# Designing a nanobody against a Limnobaculum cysteine methyltransferase

The target is a cysteine methyltransferase from Limnobaculum, possibly a single domain of it: MENDEPSLPTRIYTVVASIPPGKVTTYGTVARLAGAAGAARHVGIILSRLPEGSTLPWFRVVNSQGKISLTGPDYIRQKQALLADGVLFTRSDRINFKIYGWLTQP

The starting nanobody, numbered sequentially along its chain: QVQLVETGGGLVQPGGSLKLSCAASGSKFPIIMMGWYRQAPGKQRELVATMNFLGIPYSEDSVKGRFTISRDNAKNTVYLQMNSLKPEDTAVYYCNAKTVGGLFYEYWGQGTQVTVSS

The two are predicted to dock like this:
Amino acid sequence: MENDEPSLPTRIYTVVASIPPGKVTTYGTVARLAGAAGAARHVGIILSRLPEGSTLPWFRVVNSQGKISLTGPDYIRQKQALLADGVLFTRSDRINFKIYGWLTQP
Amino acid sequence: QVQLVETGGGLVQPGGSLKLSCAASGSKFPIIMMGWYRQAPGKQRELVATMNFLGIPYSEDSVKGRFTISRDNAKNTVYLQMNSLKPEDTAVYYCNAKTVGGLFYEYWGQGTQVTVSS
């Protein structure tokens, strides 16, 4: 039998879809839970390829510093989505993982 | 195109148990998450529990320790074991399934009534 494991994009989408409302996780955590530990950059690439109109909660994925990695209009879009989701930012533009983190602790 | 068939609702006394079942059919794409929402009269529908394709569960705090979600990926079926039921658990329970196949799609069952009353 050939490999019957879901593709890496499907596994990544599954992890991202599982992030609870009002919570965030990191690219590294998504990679680890998808069975591709160390592939955090690849998670970012896969999420950037989501078609327009996707309702997958891609916005709940931030970098390990609790910051939005995107810039310009994309930064604004993600921040607005997180604020609407009830996720608040500190004065240093970071998200407190102790309050909002999902599976971000060792 | 995806059909969700729910069973297991009913009337029970406080402290009782029920097991809900929901089987999905007709999906062209992997069903990446299945779960249960509930809606009590006069309230908004709220998430109860989910189980994704990878076996990662989620449960709301109000049901943790009392409700256990499980999933059979081969049958595309999700189960909710509800123990220590309280009157506050009275609601219509809706099965939910999510797929990814270009776009992210969400499907709902018709709901099954759970009533916890003396």

Nothing here was tested in a laboratory, so every structure and every change in binding is a model's prediction.

## CDR1 and the base of CDR3

What happens with Ile32→Leu and Lys98→Tyr, when the binder's Ile32 rests on target Thr14 and its Lys98 has no steady partner? Predicted affinity is lower than for the parent sequence, here the starting design. The model cannot place the variant reliably, so whether the reshaped side chain or the added ring is at fault remains open.

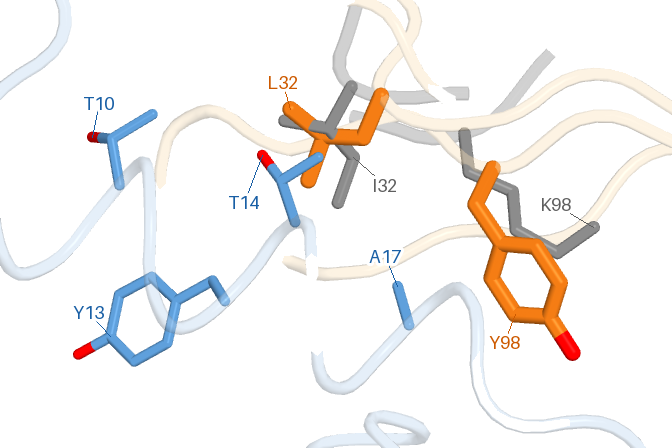
Ile32→Leu and Lys98→Tyr by target Thr10, Tyr13, Thr14 and Ala17, with old side chains gray, new ones orange and target residues blue. Here and below, any dashes link polar atoms that lie close in one sampled model; a bond that most other predictions lack is treated as absent in the text.

## CDR2 and its neighboring loops

Can two hydrophobic contacts turn polar, through Leu54→Asn and Phe104→Thr? Leu54 lies against Arg11 and Thr14 on a target helix, while Phe104 covers target Ala17, Thr55 and Leu56. The modelled interaction gets weaker, with no clear binding arrangement. Removing nonpolar surface from two loops at once may cost too much.

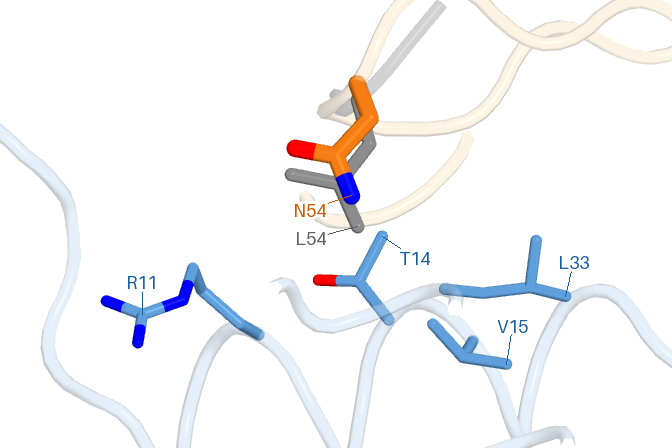
Leu54→Asn near target Arg11, Thr14, Val15 and Leu33, with the variant overlaid on the earlier design's pose.

How about Leu54→Thr, at the same contact with target Arg11 and Thr14, plus Leu103→Ser, where the leucine only grazes the target loop from Pro51 to Ser54? This variant is less likely to bind, by the model, and its placement is uncertain. Threonine may be too short and polar to replace leucine against the carbon stem of the arginine.

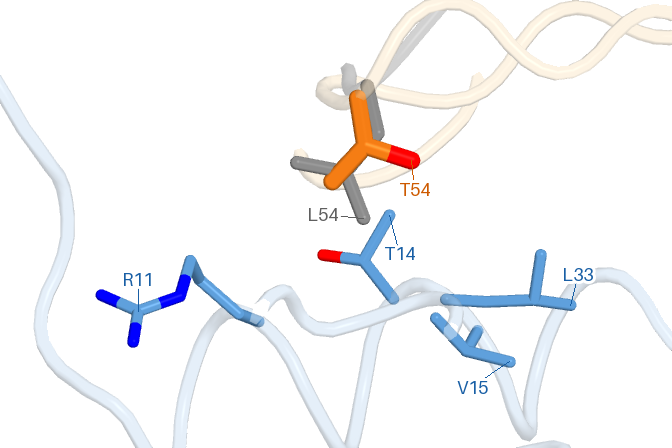
Leu54→Thr near target Arg11, Thr14, Val15 and Leu33.

Would a larger hydrophobe suit that spot, with Leu54→Phe joined by Tyr58→Ile, which removes a ring lying on target Pro20? The pair is predicted to bind more weakly and finds no dependable position. Three replacements of Leu54 have now fared poorly, suggesting that its shape matters as well as its greasiness, though each had a companion mutation.

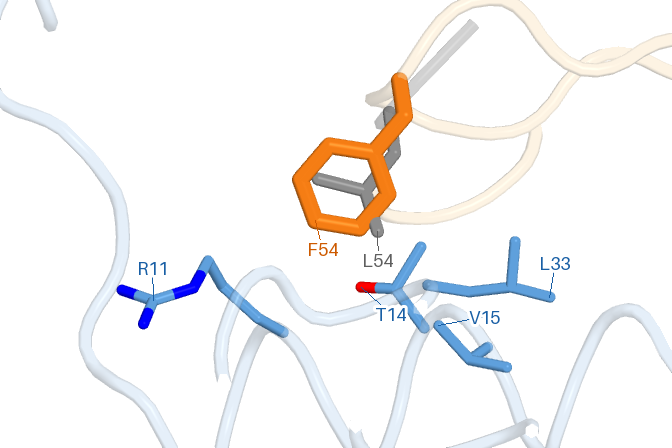
Leu54→Phe near target Arg11, Thr14, Val15 and Leu33.

The binder's Ile56 nestles against target Leu33 and Trp102, and its Gly102 just brushes target Pro51. What do Ile56→Glu and Gly102→Ile do? Predicted affinity falls, and the complex is poorly defined. A carboxylate beside leucine and tryptophan would probably give up water with little in return, and losing glycine could also constrain CDR3.

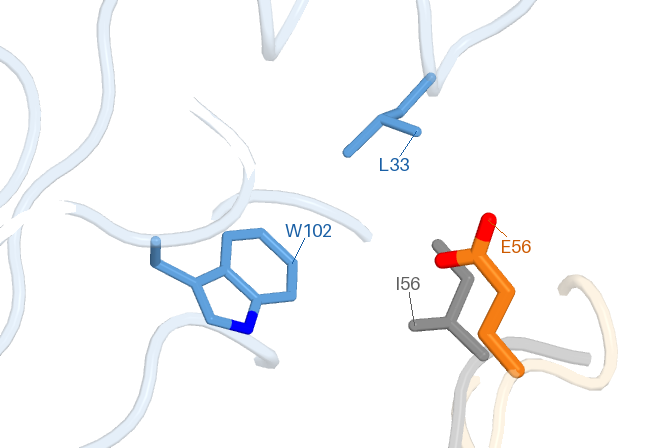
Ile56→Glu beside target Leu33 and Trp102, with the variant overlaid on the earlier design's pose.

What if that contact stays hydrophobic, with Ile56→Val, while Met33→Phe puts a ring where methionine meets target Ala17 and Ser18? The modelled interaction weakens, leaving no trustworthy view of the contacts. Valine might fall short of target Leu33 and Trp102, or the rigid ring might crowd the helix.

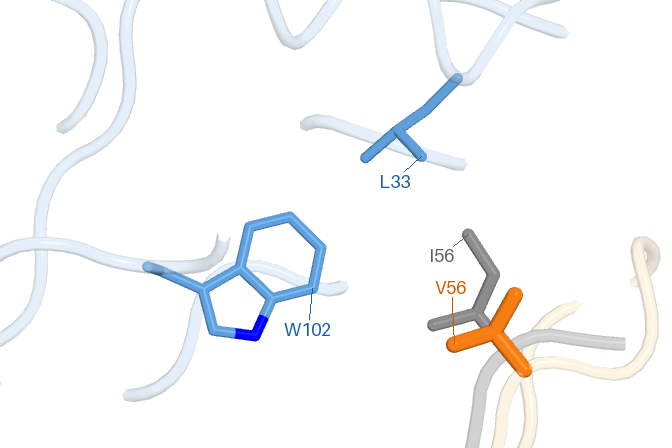
Ile56→Val beside target Leu33 and Trp102, with the variant overlaid on the earlier design's pose.

Do the conservative mutations Ile32→Val, at target Thr14, and Leu103→Ile, at the edge of the target's Pro51 loop, make a difference? Predicted affinity is about the same, and the parent sequence stays. The placement is unreliable, so this only hints that both positions accept a similar hydrophobe.

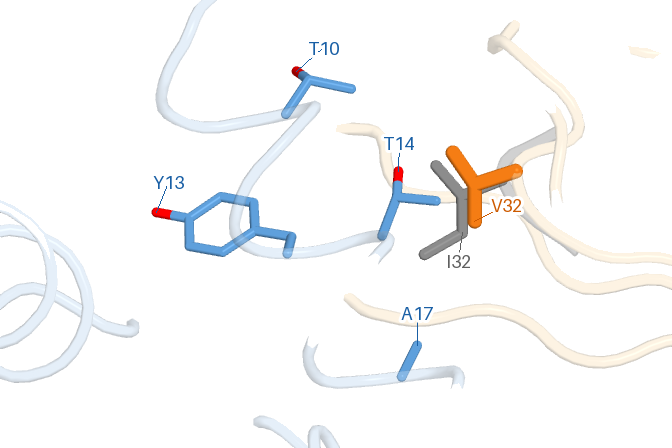
Ile32→Val by target Thr10, Tyr13, Thr14 and Ala17.

What comes of Ile32→Leu, again at target Thr14, alongside Phe53→Met, where the ring leans on target Pro6? The variant is about as likely to bind, by the model, and is not kept. Leu32 reaches target Tyr13 as well as Thr14, and Met53 spans Pro6, Thr10 and Thr14, so touching more residues need not help. Since Leu32 is tolerated here, Tyr98 becomes the likelier culprit in the first trial.

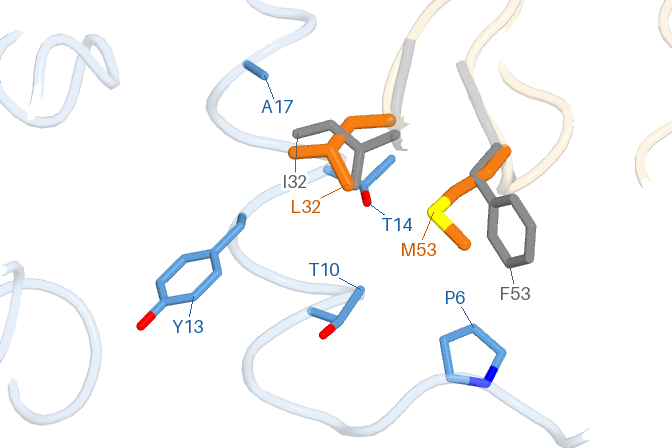
Ile32→Leu and Phe53→Met by target Pro6, Thr10, Tyr13, Thr14 and Ala17.

Is there room for two rings in CDR2, through Asn52→His and Ile56→Phe? Asn52 touches target Thr14 and hydrogen-bonds to Ser18, while Ile56 meets target Leu33 and Trp102. Binding is predicted to be weaker, and the model settles on no clear complex. Histidine may not reproduce asparagine's bond geometry. Charged, smaller and larger replacements of Ile56 have all appeared in poorer variants, which suggests a close fit.

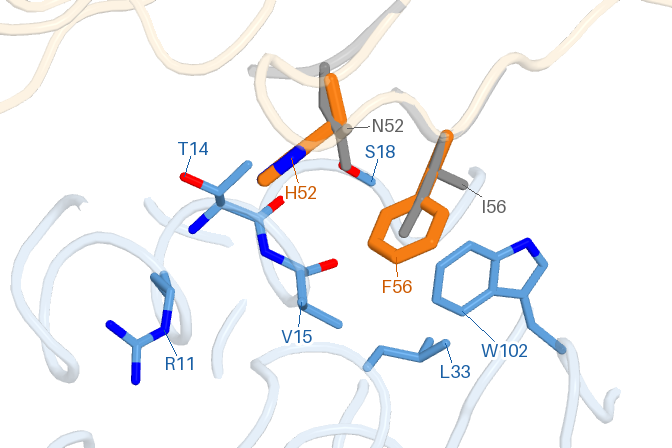
Asn52→His and Ile56→Phe among target Arg11, Thr14, Val15, Ser18, Leu33 and Trp102, with the variant overlaid on the earlier design's pose.

## CDR3 and the target loop around Thr55

Take Gly102→Ser, close to target Pro51, and Phe104→Trp, which enlarges the ring over target Ala17, Thr55 and Leu56: how does the pair fare? Predicted affinity drops, without a well-defined arrangement. The indole may be too bulky for the space between the target's helix and loop, although serine could contribute.

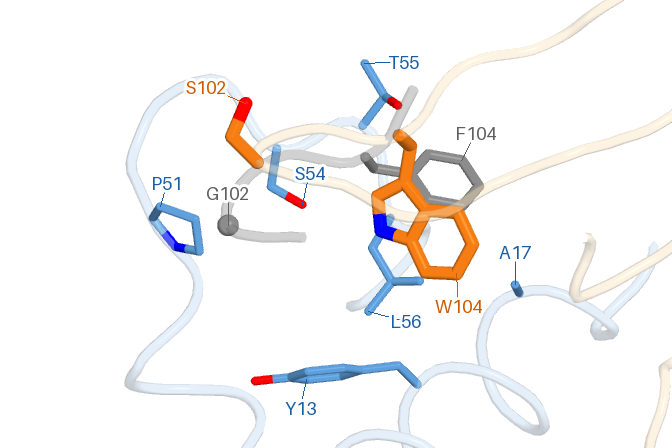
Phe104→Trp and Gly102→Ser near target Tyr13, Ala17, Pro51, Ser54, Thr55 and Leu56.

What if Phe104→Val shrinks that same side chain, while Val100→Leu lengthens one that touches target Tyr13? The variant is predicted to bind far more tightly and becomes the parent sequence. Leu100 reaches both Thr10 and Tyr13 on the target helix, Val104 keeps only the contact with Leu56, and the binder's Leu103 settles against target Ser54. Extra reach at one position and less bulk at the other may seat CDR3 better, but their shares cannot be separated.

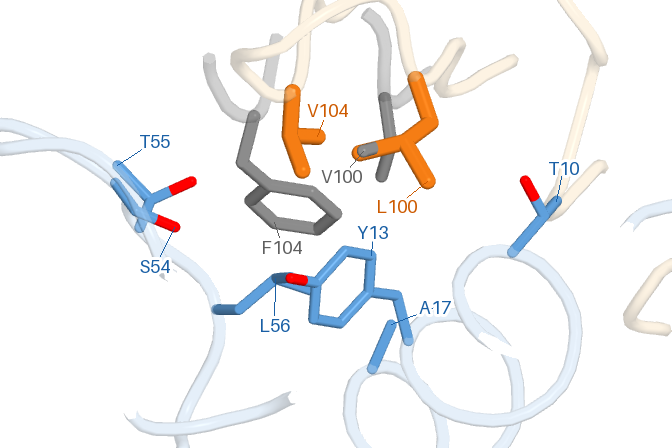
Phe104→Val and Val100→Leu near target Thr10, Tyr13, Ala17, Ser54, Thr55 and Leu56.

In this new parent, Leu103 lies against target Pro51 and Ser54, and Tyr58 against target Pro20. What follows from Tyr58→His and Leu103→Asn? The modelled interaction gets weaker. His58 still meets Pro20, and Asn103 exchanges leucine's contacts for a hydrogen bond to target Thr55. In this setting, the bond may not repay the lost nonpolar surface.

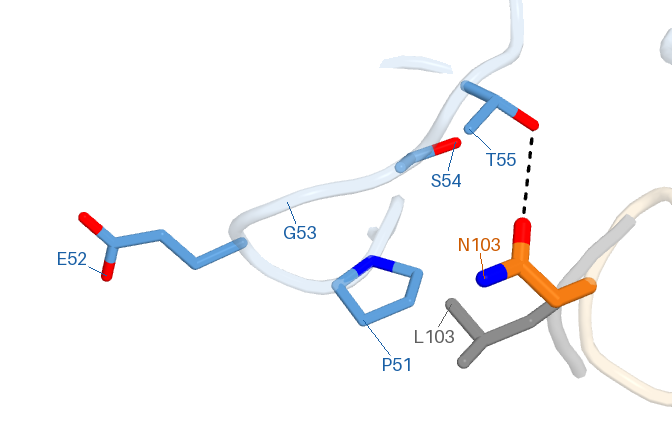
Leu103→Asn beside the target loop from Pro51 to Thr55.

How do two long, flexible side chains fare, with Tyr58→Met at target Pro20 and Leu100→Lys at target Thr10 and Tyr13? The variant is much less likely to bind, by the model, which can no longer position it with confidence. Lysine brings charge to a spot that valine and leucine both occupy, and methionine lacks a flat face for the proline. Either could explain the loss.

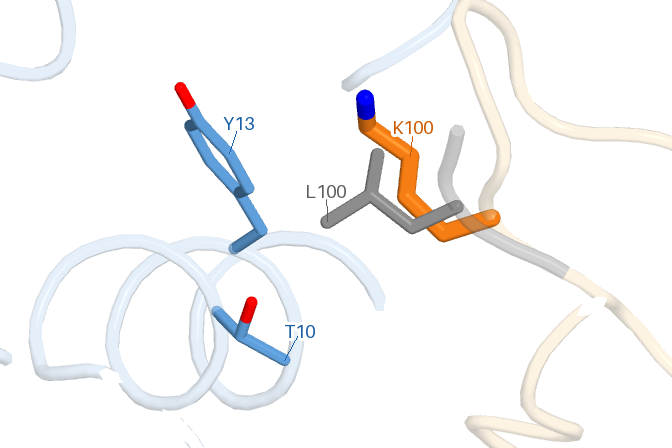
Leu100→Lys near target Thr10 and Tyr13.

What about Leu103→Asn, at target Pro51 and Ser54, paired with Lys28→Gly, a CDR1 position with no lasting target contact? Predicted affinity is lower. Asn103 again bonds to target Thr55, and Gly28 remains out of contact. Asparagine is common to two poorer variants, making it a plausible cause, though glycine could loosen CDR1.

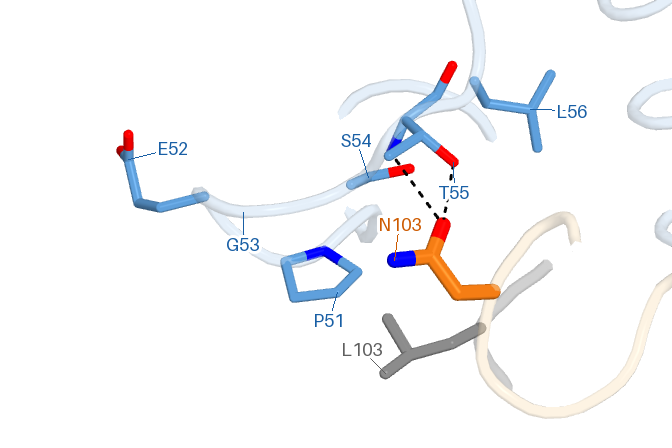
Leu103→Asn beside the target loop from Pro51 to Leu56.

And if Leu103→Asn comes with Met33→Val, shortening the side chain on target Ala17 and Ser18? This combination is predicted to bind more tightly, and both mutations enter the parent sequence. Val33 touches only Ala17, Asn103 merely skims target Gly53, Ser54 and Thr55, and the backbone of Val104 gains a hydrogen bond to Thr55. The earlier Asn103 variants point toward Val33 as the helpful difference, perhaps by giving CDR3 room, but it is never tested alone.

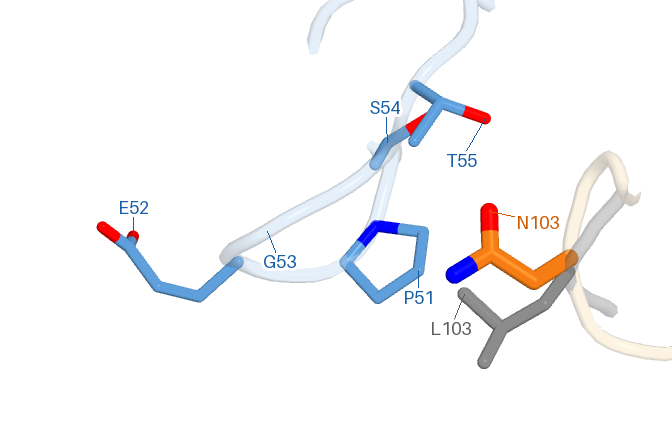
Leu103→Asn beside target Pro51, Glu52, Gly53, Ser54 and Thr55.

## The aromatic residues of CDR2

Phe53 now contacts target Pro6 and Thr14, and Tyr58 contacts target Pro20 and Trp102. What is the effect of Phe53→Met with Tyr58→His? The modelled interaction gets stronger, and the pair is carried forward. Met53 keeps both contacts, His58 stays on Pro20 and hydrogen-bonds to Trp102, and Asn103 now bonds to target Thr55. Histidine offers both a flat ring and polar nitrogens, which may suit this site. Each mutation appeared earlier without a gain, so its value seems to depend on the surrounding sequence.

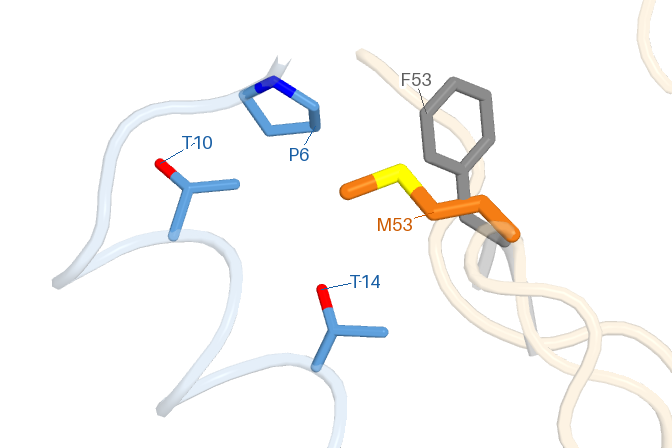
Phe53→Met by target Pro6, Thr10 and Thr14.

## The rim of CDR3 and CDR1

With Lys98 now hydrogen-bonded to the backbone of target Ala17 and Gly102 free of steady contacts, what do Lys98→Tyr and Gly102→Asp bring? Predicted affinity goes down. Tyr98 presses against target Ala17 and Thr55, Asp102 grazes Pro51, and the binder's Leu47 meets target Pro21. Asn103 shifts to target Pro51 and a bond with Ser54, losing its bonds to the side chain and backbone of Thr55. The added contacts apparently do not make up for disturbing those bonds and removing the lysine.

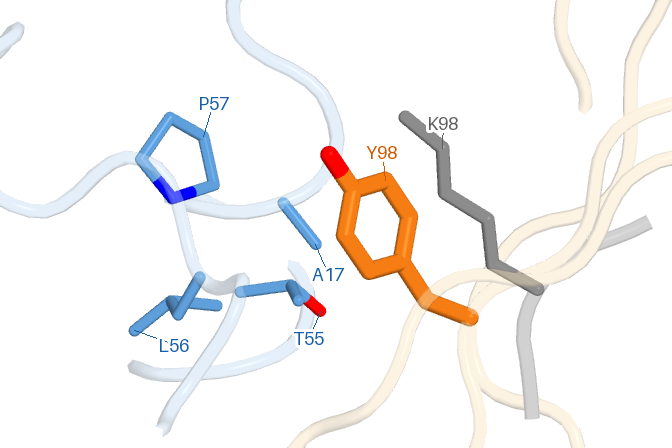
Lys98→Tyr near target Ala17, Thr55, Leu56 and Pro57.

Does Gly102→Asp matter when combined with Pro30→Ile, given that neither original residue holds a target contact? Predicted binding is essentially unchanged, and the parent sequence stays. Neither new side chain engages the target. Aspartate's apparent harmlessness here suggests that Tyr98 drove the previous loss.

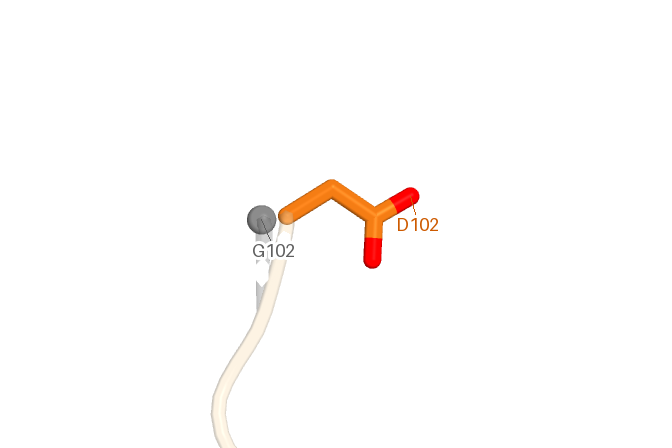
Gly102→Asp, with no target residue close enough to be drawn.

## The interface as a whole

The best design carries Met33→Val, Phe53→Met, Tyr58→His, Val100→Leu, Leu103→Asn and Phe104→Val. It is predicted to bind far more tightly than the starting nanobody, with a confidently modelled interface.

Its sequence is: QVQLVETGGGLVQPGGSLKLSCAASGSKFPIIVMGWYRQAPGKQRELVATMNMLGIPHSEDSVKGRFTISRDNAKNTVYLQMNSLKPEDTAVYYCNAKTLGGNVYEYWGQGTQVTVSS

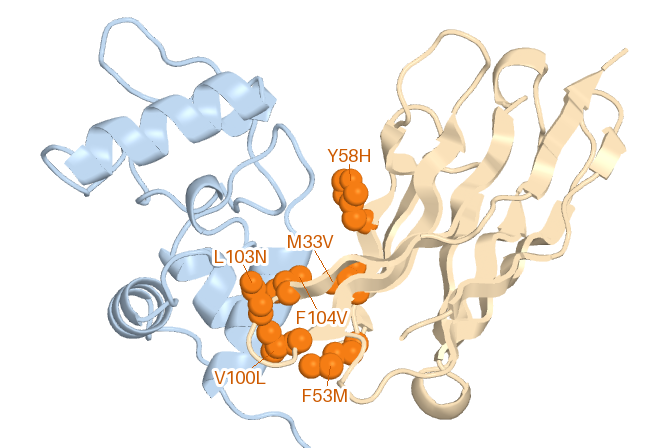
The final complex, with the target pale blue, the binder pale orange and side chains that differ from the start as orange spheres.

The predictions favor medium-sized, nonpolar side chains along the target helix from Thr10 to Ser18. The binder's Leu100 covers Thr10 and Tyr13, Ile32, Met53 and Leu54 gather around Thr14, and a compact Val33 meets Ala17. Nearby, Ile56 fits against target Leu33 and Trp102. The largest predicted gain comes from leucine at position 100 together with valine at 104.

Polar groups are favored where they have a specific target partner: Asn52 with Ser18, His58 with Trp102, Lys98 with the Ala17 backbone, and Asn103 and the Val104 backbone with Thr55. His58 and Asn103 are predicted to pay off only in some sequences, so they are best judged alongside the other mutations.

Because all mutations come in pairs, the cautions are inferences. The predictions argue against replacing Asn52, Leu54 or Ile56, putting charge at binder positions 56 or 100, placing large rings at 33, 98 or 104, and using a side chain with no ring at 58.